# Recognizing an Acidic Patch on a Zinc-Binding Protein

A surface crowded with carboxylates is hard to bind, because each charge that gives up its water needs a compensating partner. This site on a zinc-binding protein combines an acidic C-terminal helix, a short loop flanked by charged residues, and the N-terminal segment. The binder is a nanobody, numbered sequentially along its chain. All structures and binding effects here are computed predictions, not measurements.

Target sequence: MDIQVAKVGVVSCSGEEIPEGTLCRLACRRVLDERPGETVTICLPLFIAGGEEERTFASNYPTITVDGCDKLCAAKATEMLSGKPSKSLSIPEILQKHGLTPPVKLRHFGPEEEAAVKAVAAEIARAVDEVLEEE

Starting nanobody: QVQLVESGGGLVQAGGSLRLSCGASGTDGIILAMGWYRQASGKQRELVASIRSYLGIKYADSVKGRFTISRDNAKNTVYLQMNSLKPEDTAVYYCKALIRDYYPAINYWGQGTQVTVSS

Predicted complex (target, then binder):
Amino acid sequence: MDIQVAKVGVVSCSGEEIPEGTLCRLACRRVLDERPGETVTICLPLFIAGGEEERTFASNYPTITVDGCDKLCAAKATEMLSGKPSKSLSIPEILQKHGLTPPVKLRHFGPEEEAAVKAVAAEIARAVDEVLEEE
Amino acid sequence: QVQLVESGGGLVQAGGSLRLSCGASGTDGIILAMGWYRQASGKQRELVASIRSYLGIKYADSVKGRFTISRDNAKNTVYLQMNSLKPEDTAVYYCKALIRDYYPAINYWGQGTQVTVSS
Repeated sequence: MDIQVAKVGVVSCSGEEIPEGTLCRLACRRVLDERPGETVTICLPLFIAGGEEERTFASNYPTITVDGCDKLCAAKATEMLSGKPSKSLSIPEILQKHGLTPPVKLRHFGPEEEAAVKAVAAEIARAVDEVLEEE
Repeated sequence: QVQLVESGGGLVQAGGSLRLSCGASGTDGIILAMGWYRQASGKQRELVASIRSYLGIKYADSVKGRFTISRDNAKNTVYLQMNSLKPEDTAVYYCKALIRDYYPAINYWGQGTQVTVSS
């Protein structure tokens, strides 16, 4: 019986100085938690601090990057140090698509921010499914 | 246990037609994608056509306009209508299904069915 387990990389920006960074990390964490065995991540700085095994992450896993701002830290670091992302998601674009404004709280999200976290997590989850369907 | 059952292969003259079927059984999971791949002798397996829940239908360039993929969701069955067949279409055709019964989603492959197109 031929069984191939599909697994997708999900790499978040690490920003703590704008609400969109918090949104990235919380939404990515939700998808990782909800899809055990189907998703995997790597610490963004590990592309620099690690060895060859870590730098093959995007070759081993089709990878989705999620960025909170136009610096594109997750997308750029992944492409420069590992491999081209299969998809690169932008928090501002997702919020605009869903008619949501950026949260005003910087780091300590509560019930008021749940709609935004849910919308971003749903877009990441859809991207995971799309990547799986490409394979 | 999940099973993919293929049918419809065979020998046909160039210009002819065949219709392949593949039914998925043994699962209550969500079928994210179904499709057909082919492998000619001595070559790598290549995509022919797929139906994907989010990304829609995709065809290989070599079969566009001649092959049509369709899906009956109620029966978990995918079909490949192959018209205007050419000797170059000779290959083993494999059904593939991406199924999420529980996480993670798993790719399943059929046993393959031979399609031979004679001049």

Substitutions are always in the binder and are made on the working design, the best so far.

## 1. Y54N+L55N+Y103E

In CDR2, Y54 lies against target helix residues R126, D129, E130 and E133, and L55 against E130 and E134. In CDR3, Y103 covers target R35, P36 and E38. In silico, affinity declines relative to the starting design. No reliable pose emerges; shrinking three large side chains may remove too much packing.

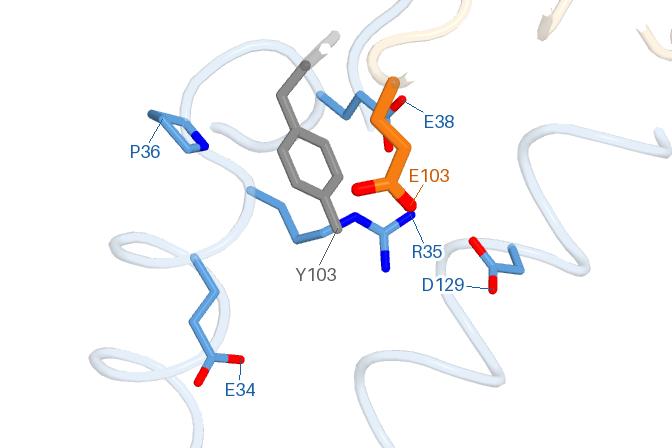
Y103E near target R35, P36 and E38, with the old side chain gray, the new one orange and target residues blue. Throughout, dashed lines are the polar contacts of just the one model drawn; only those that persist from model to model count as bonds in the text.

## 2. S53G+Y103L

S53 in CDR2 makes a backbone hydrogen bond to target E133, while Y103 rests on the target loop. The variant is predicted to be affinity-lowering. Its placement is uncertain, and although glycine may loosen CDR2, either substitution could be responsible.

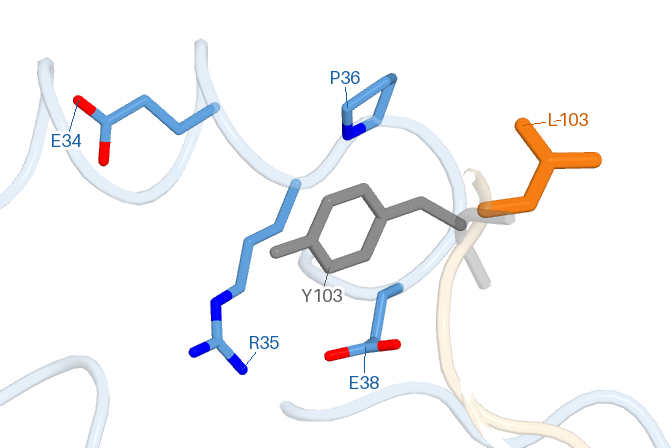
Y103L, overlaid on the earlier pose, beside target R35, P36 and E38.

## 3. Y54R+K96V

Y54 sits on the target helix, and K96 in CDR3 hydrogen-bonds to the backbone of target E135. With this pair, the binder is expected to underperform the working design. The geometry is unresolved, but valine cannot reproduce lysine's side-chain hydrogen bond, a plausible cost.

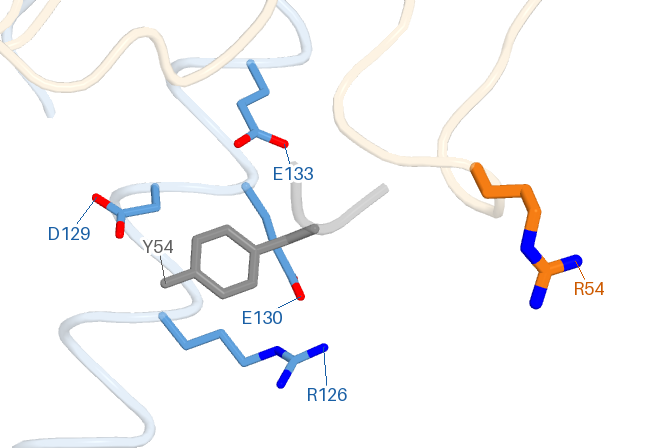
Y54R, overlaid on the earlier pose, beside target R126, D129, E130 and E133.

## 4. Y102G+P104V

In CDR3, Y102 has no lasting target contact, whereas P104 nestles against target V5, G37 and E38. The predicted outcome is a loss of affinity. No convincing complex forms in the model, perhaps because both substitutions give CDR3 more freedom.

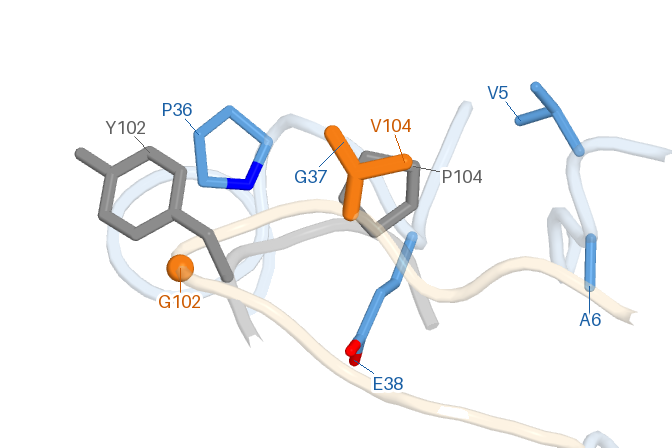
Y102G+P104V near target V5, G37 and E38.

## 5. Y54F+R100G

Y54 contacts the target helix, and R100 in CDR3 forms salt bridges with target E38 and D129, close to the like-charged R35. Modelled against the target, the variant loses affinity. It finds no dependable pose. Losing the bridges is a likely cause, though the tyrosine hydroxyl disappears too.

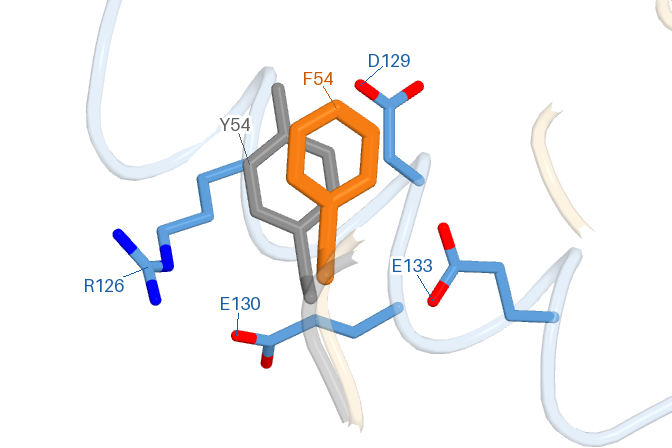
Y54F, overlaid on the earlier pose, beside target D129, E130 and E133.

## 6. Y54R+P104V+N107T

Y54 meets the target helix, P104 touches target V5, G37 and E38, and N107 in CDR3 pairs backbone to backbone with target Q4. Computed affinity falls below that of the working design. With the pose uncertain, contacts cannot explain why.

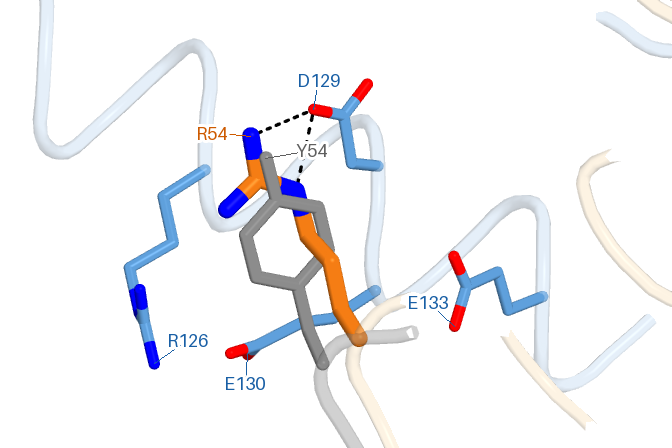
Y54R near target R126, D129, E130 and E133.

## 7. Y54R+N107T

The same substitutions are made opposite the target helix and target Q4, with binder P104 retained. This variant is also predicted to lower affinity. It too lacks a settled pose, so restoring proline is not enough. The starting sequence remains the working design.

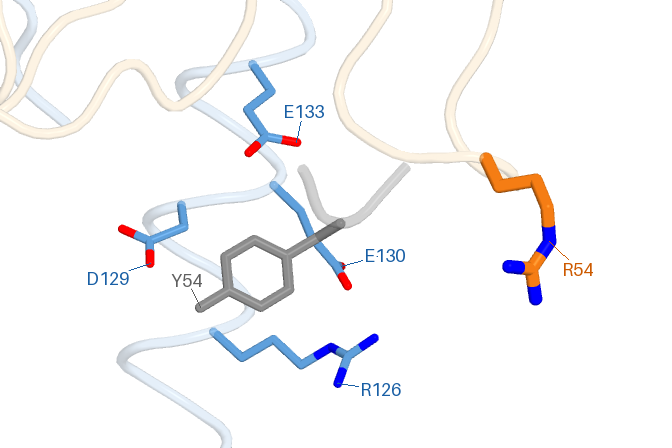
Y54R, overlaid on the earlier pose, with target R126, D129, E130 and E133.

## 8. A33V+A105V

A33 in CDR1 grazes target E133, and A105 in CDR3 makes a backbone hydrogen bond to target E38. A binder carrying both valines is expected to trail the working design. No clear binding mode appears; branched side chains may crowd places where alanine fits.

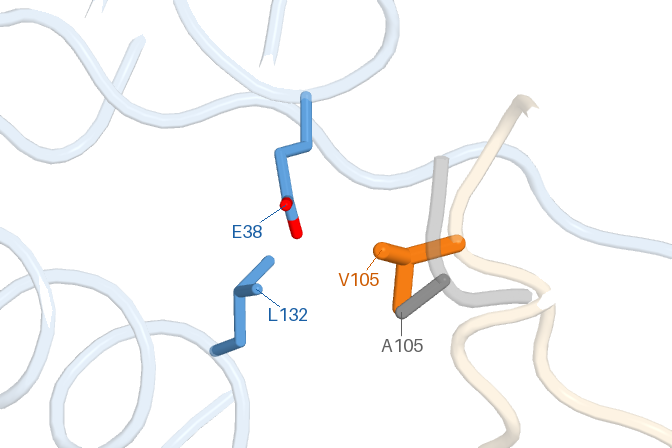
A105V near target E38 and L132.

## 9. Y54R+N107I

Y54 lies along the target helix, and N107 holds target Q4 through its backbone alone. The predicted outcome is a large gain of affinity, and this becomes the working design.

R54 keeps the backbone bond to target E133 and much of the packing, and adds a salt bridge to D129 despite nearby R126. I107 keeps the backbone bond to target Q4 and also packs against it. Only position 107 distinguishes this variant from Y54R+N107T, so isoleucine makes that difference, probably through its larger nonpolar surface. Arginine's own contribution is not isolated.

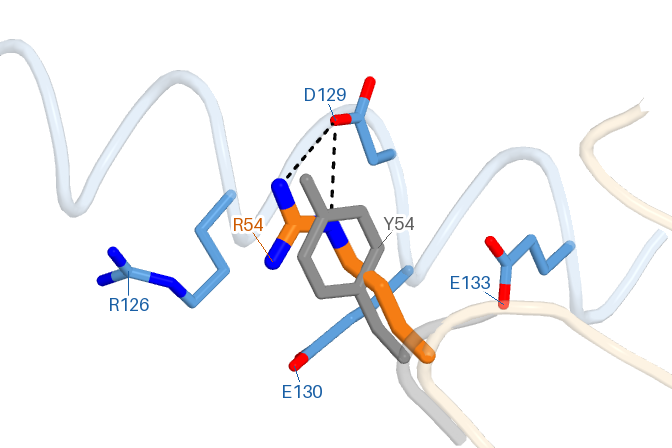
Y54R beside target R126, D129, E130 and E133.

## 10. S53T+Y108N

In the new working design, S53 only brushes target E133, and Y108 in CDR3 leans on target M1 and I3. Modelled against the target, the variant loses affinity. T53 makes a backbone bond to target E133, but N108 merely skims target D2, and binder L98 loses its packing against E133. The lost packing may outweigh the added bond.

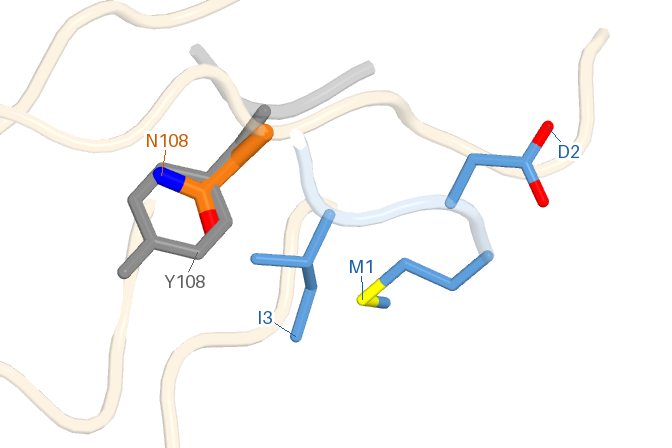
Y108N near target M1, D2 and I3.

## 11. Y102R+Y103M

Y102 scarcely reaches target P36, while Y103 spreads over target E34, R35, P36 and E38. In silico, affinity declines. R102 finds no steady partner, and M103 retains only target R35 and E38. The smaller footprint may not be the cause, since the added charge could also be unfavorable.

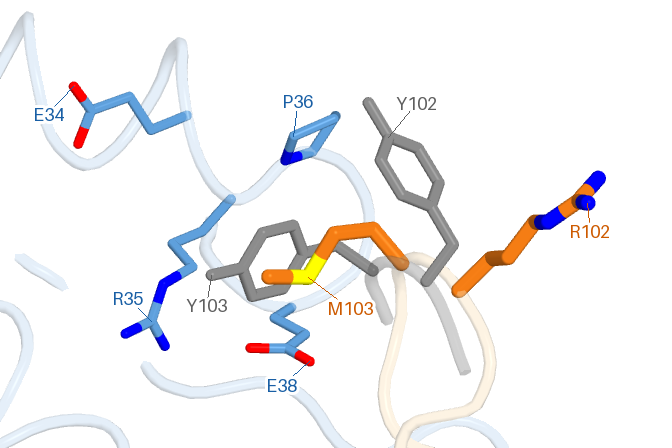
Y102R+Y103M near target E34, R35, P36 and E38.

## 12. L32D+K96H

L32 in CDR1 lightly touches target E133, and K96 bonds to the backbone of target E135. The variant is predicted to be strongly affinity-lowering. No trustworthy pose remains. Adding a carboxylate and removing a positive charge probably both disfavor approach to the acidic helix.

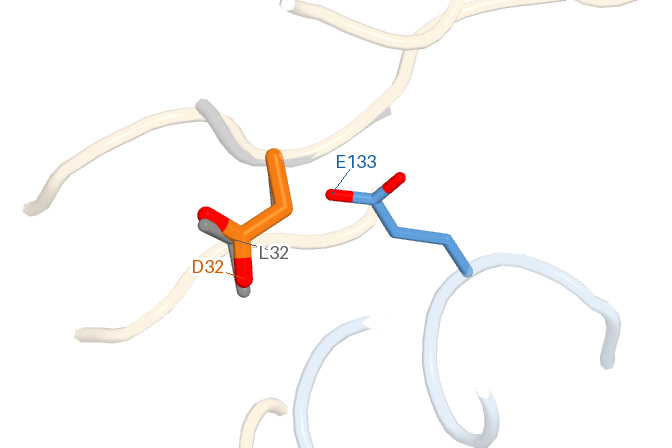
L32D, overlaid on the earlier pose, beside target E133.

## 13. L32M+S53E

L32 and S53 both make only glancing contact with target E133. With these substitutions, the binder is expected to outbind the working design, and both are carried forward. Binder M32 and R54 now pack against target D129, while E53 stays at the margin. Methionine's flexible reach may explain the gain, though it is not tested alone.

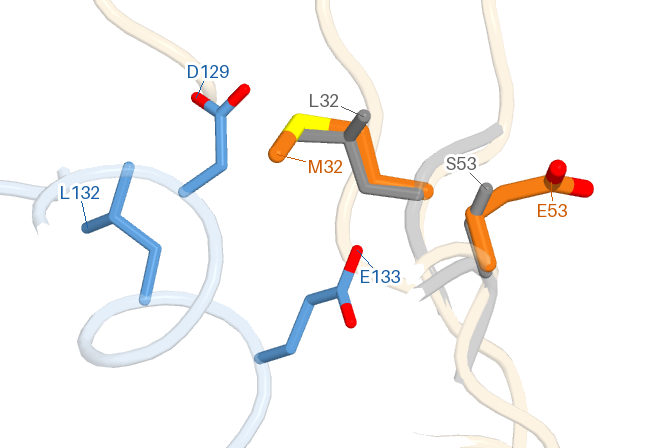
L32M+S53E near target D129, L132 and E133.

## 14. R52S+P104F

R52 in CDR2 rests on target E133 and forms a salt bridge with E134; P104 contacts target V5, G37 and E38. The prediction is a loss of affinity.

S52 hydrogen-bonds to target E133 but gives up the bridge, and F104 packs only against target G37. Binder Y103 trades some packing for backbone bonds, M32 reaches target L132, and L55 loses its backbone bond. The new contacts apparently fail to repay the disruption.

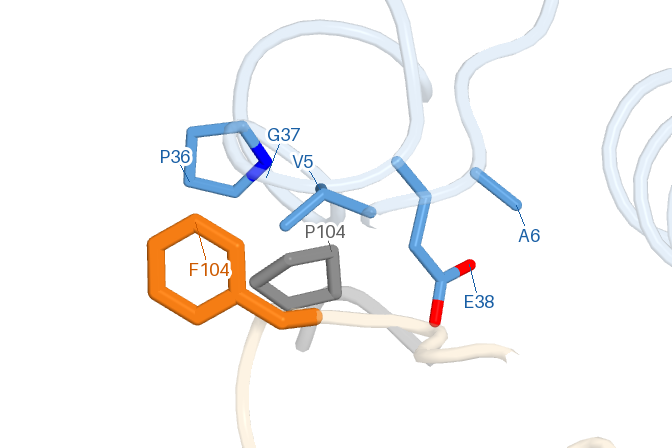
P104F near target V5, G37 and E38.

## 15. I30T+D101E+Y108S

I30 in CDR1 and D101 in CDR3 have no persistent target contact, while Y108 lies against target I3. Modelled against the target, the variant gains affinity and becomes the working design.

T30 and E101 remain unengaged, but S108 hydrogen-bonds to target D2. Binder A105 shifts its backbone pairing from target A6 to V5, P104 moves from target V5 to Q4, and R52 loses its salt bridge. Serine, smaller than the asparagine tried earlier, may let CDR3 settle differently along the target's N-terminus, although the other substitutions could contribute.

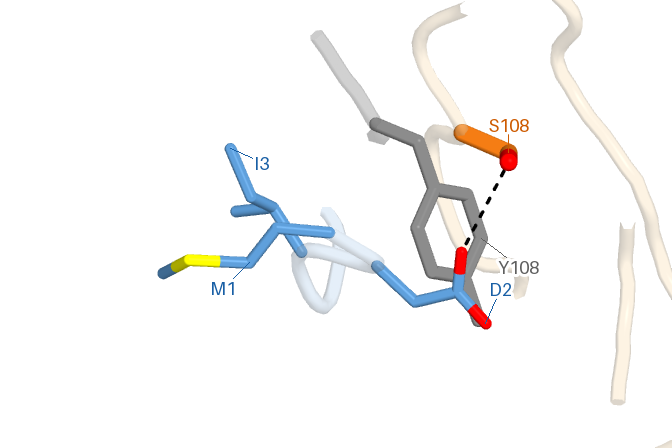
Y108S near target M1, D2 and I3.

## 16. Y103G+P104L

Y103 covers target R35, P36 and E38, and P104 meets target Q4, G37 and E38. Computed affinity is on par with the working design, which is retained.

G103 hardly reaches the target loop, L104 packs only against target G37, and binder A105 loses its hydrogen bonds. Gains elsewhere may compensate: binder R52 regains its bridge to target E134, E53 makes a backbone bond to target E133, and Q1 touches target I3.

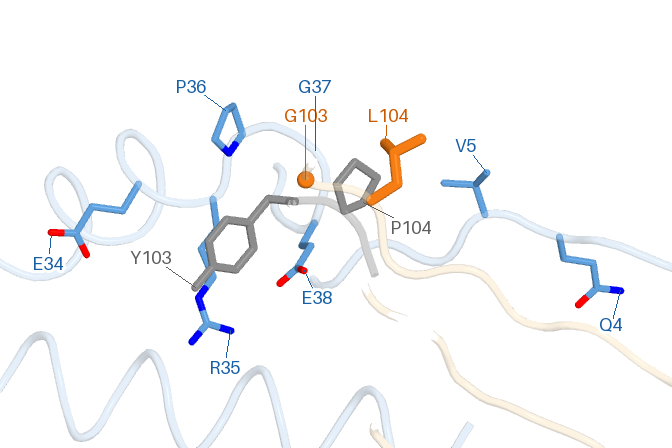
Y103G+P104L near target R35, P36, G37 and E38.

## What this target wants from a binder

The best design carries I30T+L32M+S53E+Y54R+D101E+N107I+Y108S. It has a confidently modelled interface and is predicted to bind far better than the start.

Final sequence: QVQLVESGGGLVQAGGSLRLSCGASGTDGTIMAMGWYRQASGKQRELVASIRERLGIKYADSVKGRFTISRDNAKNTVYLQMNSLKPEDTAVYYCKALIREYYPAIISWGQGTQVTVSS

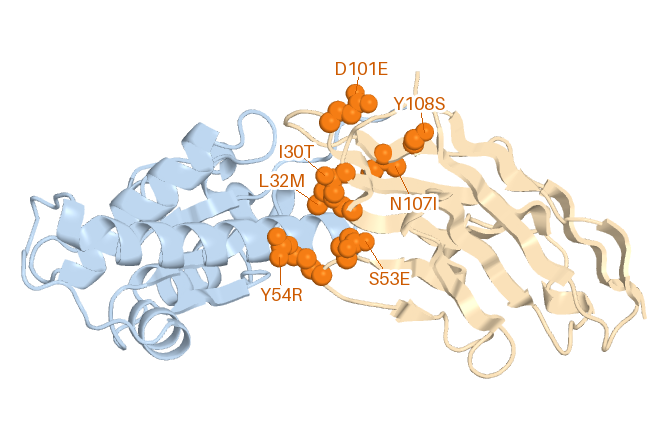
The final complex, with the target pale blue, the binder pale orange and side chains that differ from the start as orange spheres.

Along the acidic helix and its tail, the predictions favor long cationic side chains supported by nonpolar packing. Binder R54 pairs with target D129, R100 bridges target E38 and D129, and K96 holds the backbone of target E135. Binder M32, R52, L55 and L98 supply further packing.

Along the target's N-terminus, they favor backbone pairing through binder A105 and I107, with isoleucine clearly preferred to threonine at 107. A small hydrogen-bonding serine fits at binder position 108. Binder Y103 and P104 cover the target loop, but can be replaced when other contacts appear to compensate.

The predictions discourage removing the binder's positive charges at 52, 96 or 100, placing an acid at 32, or enlarging both alanines at 33 and 105. These cautions come from combined substitutions, so individual blame is uncertain. Acidic side chains appear acceptable at binder positions 53 and 101, where they have little contact with the target.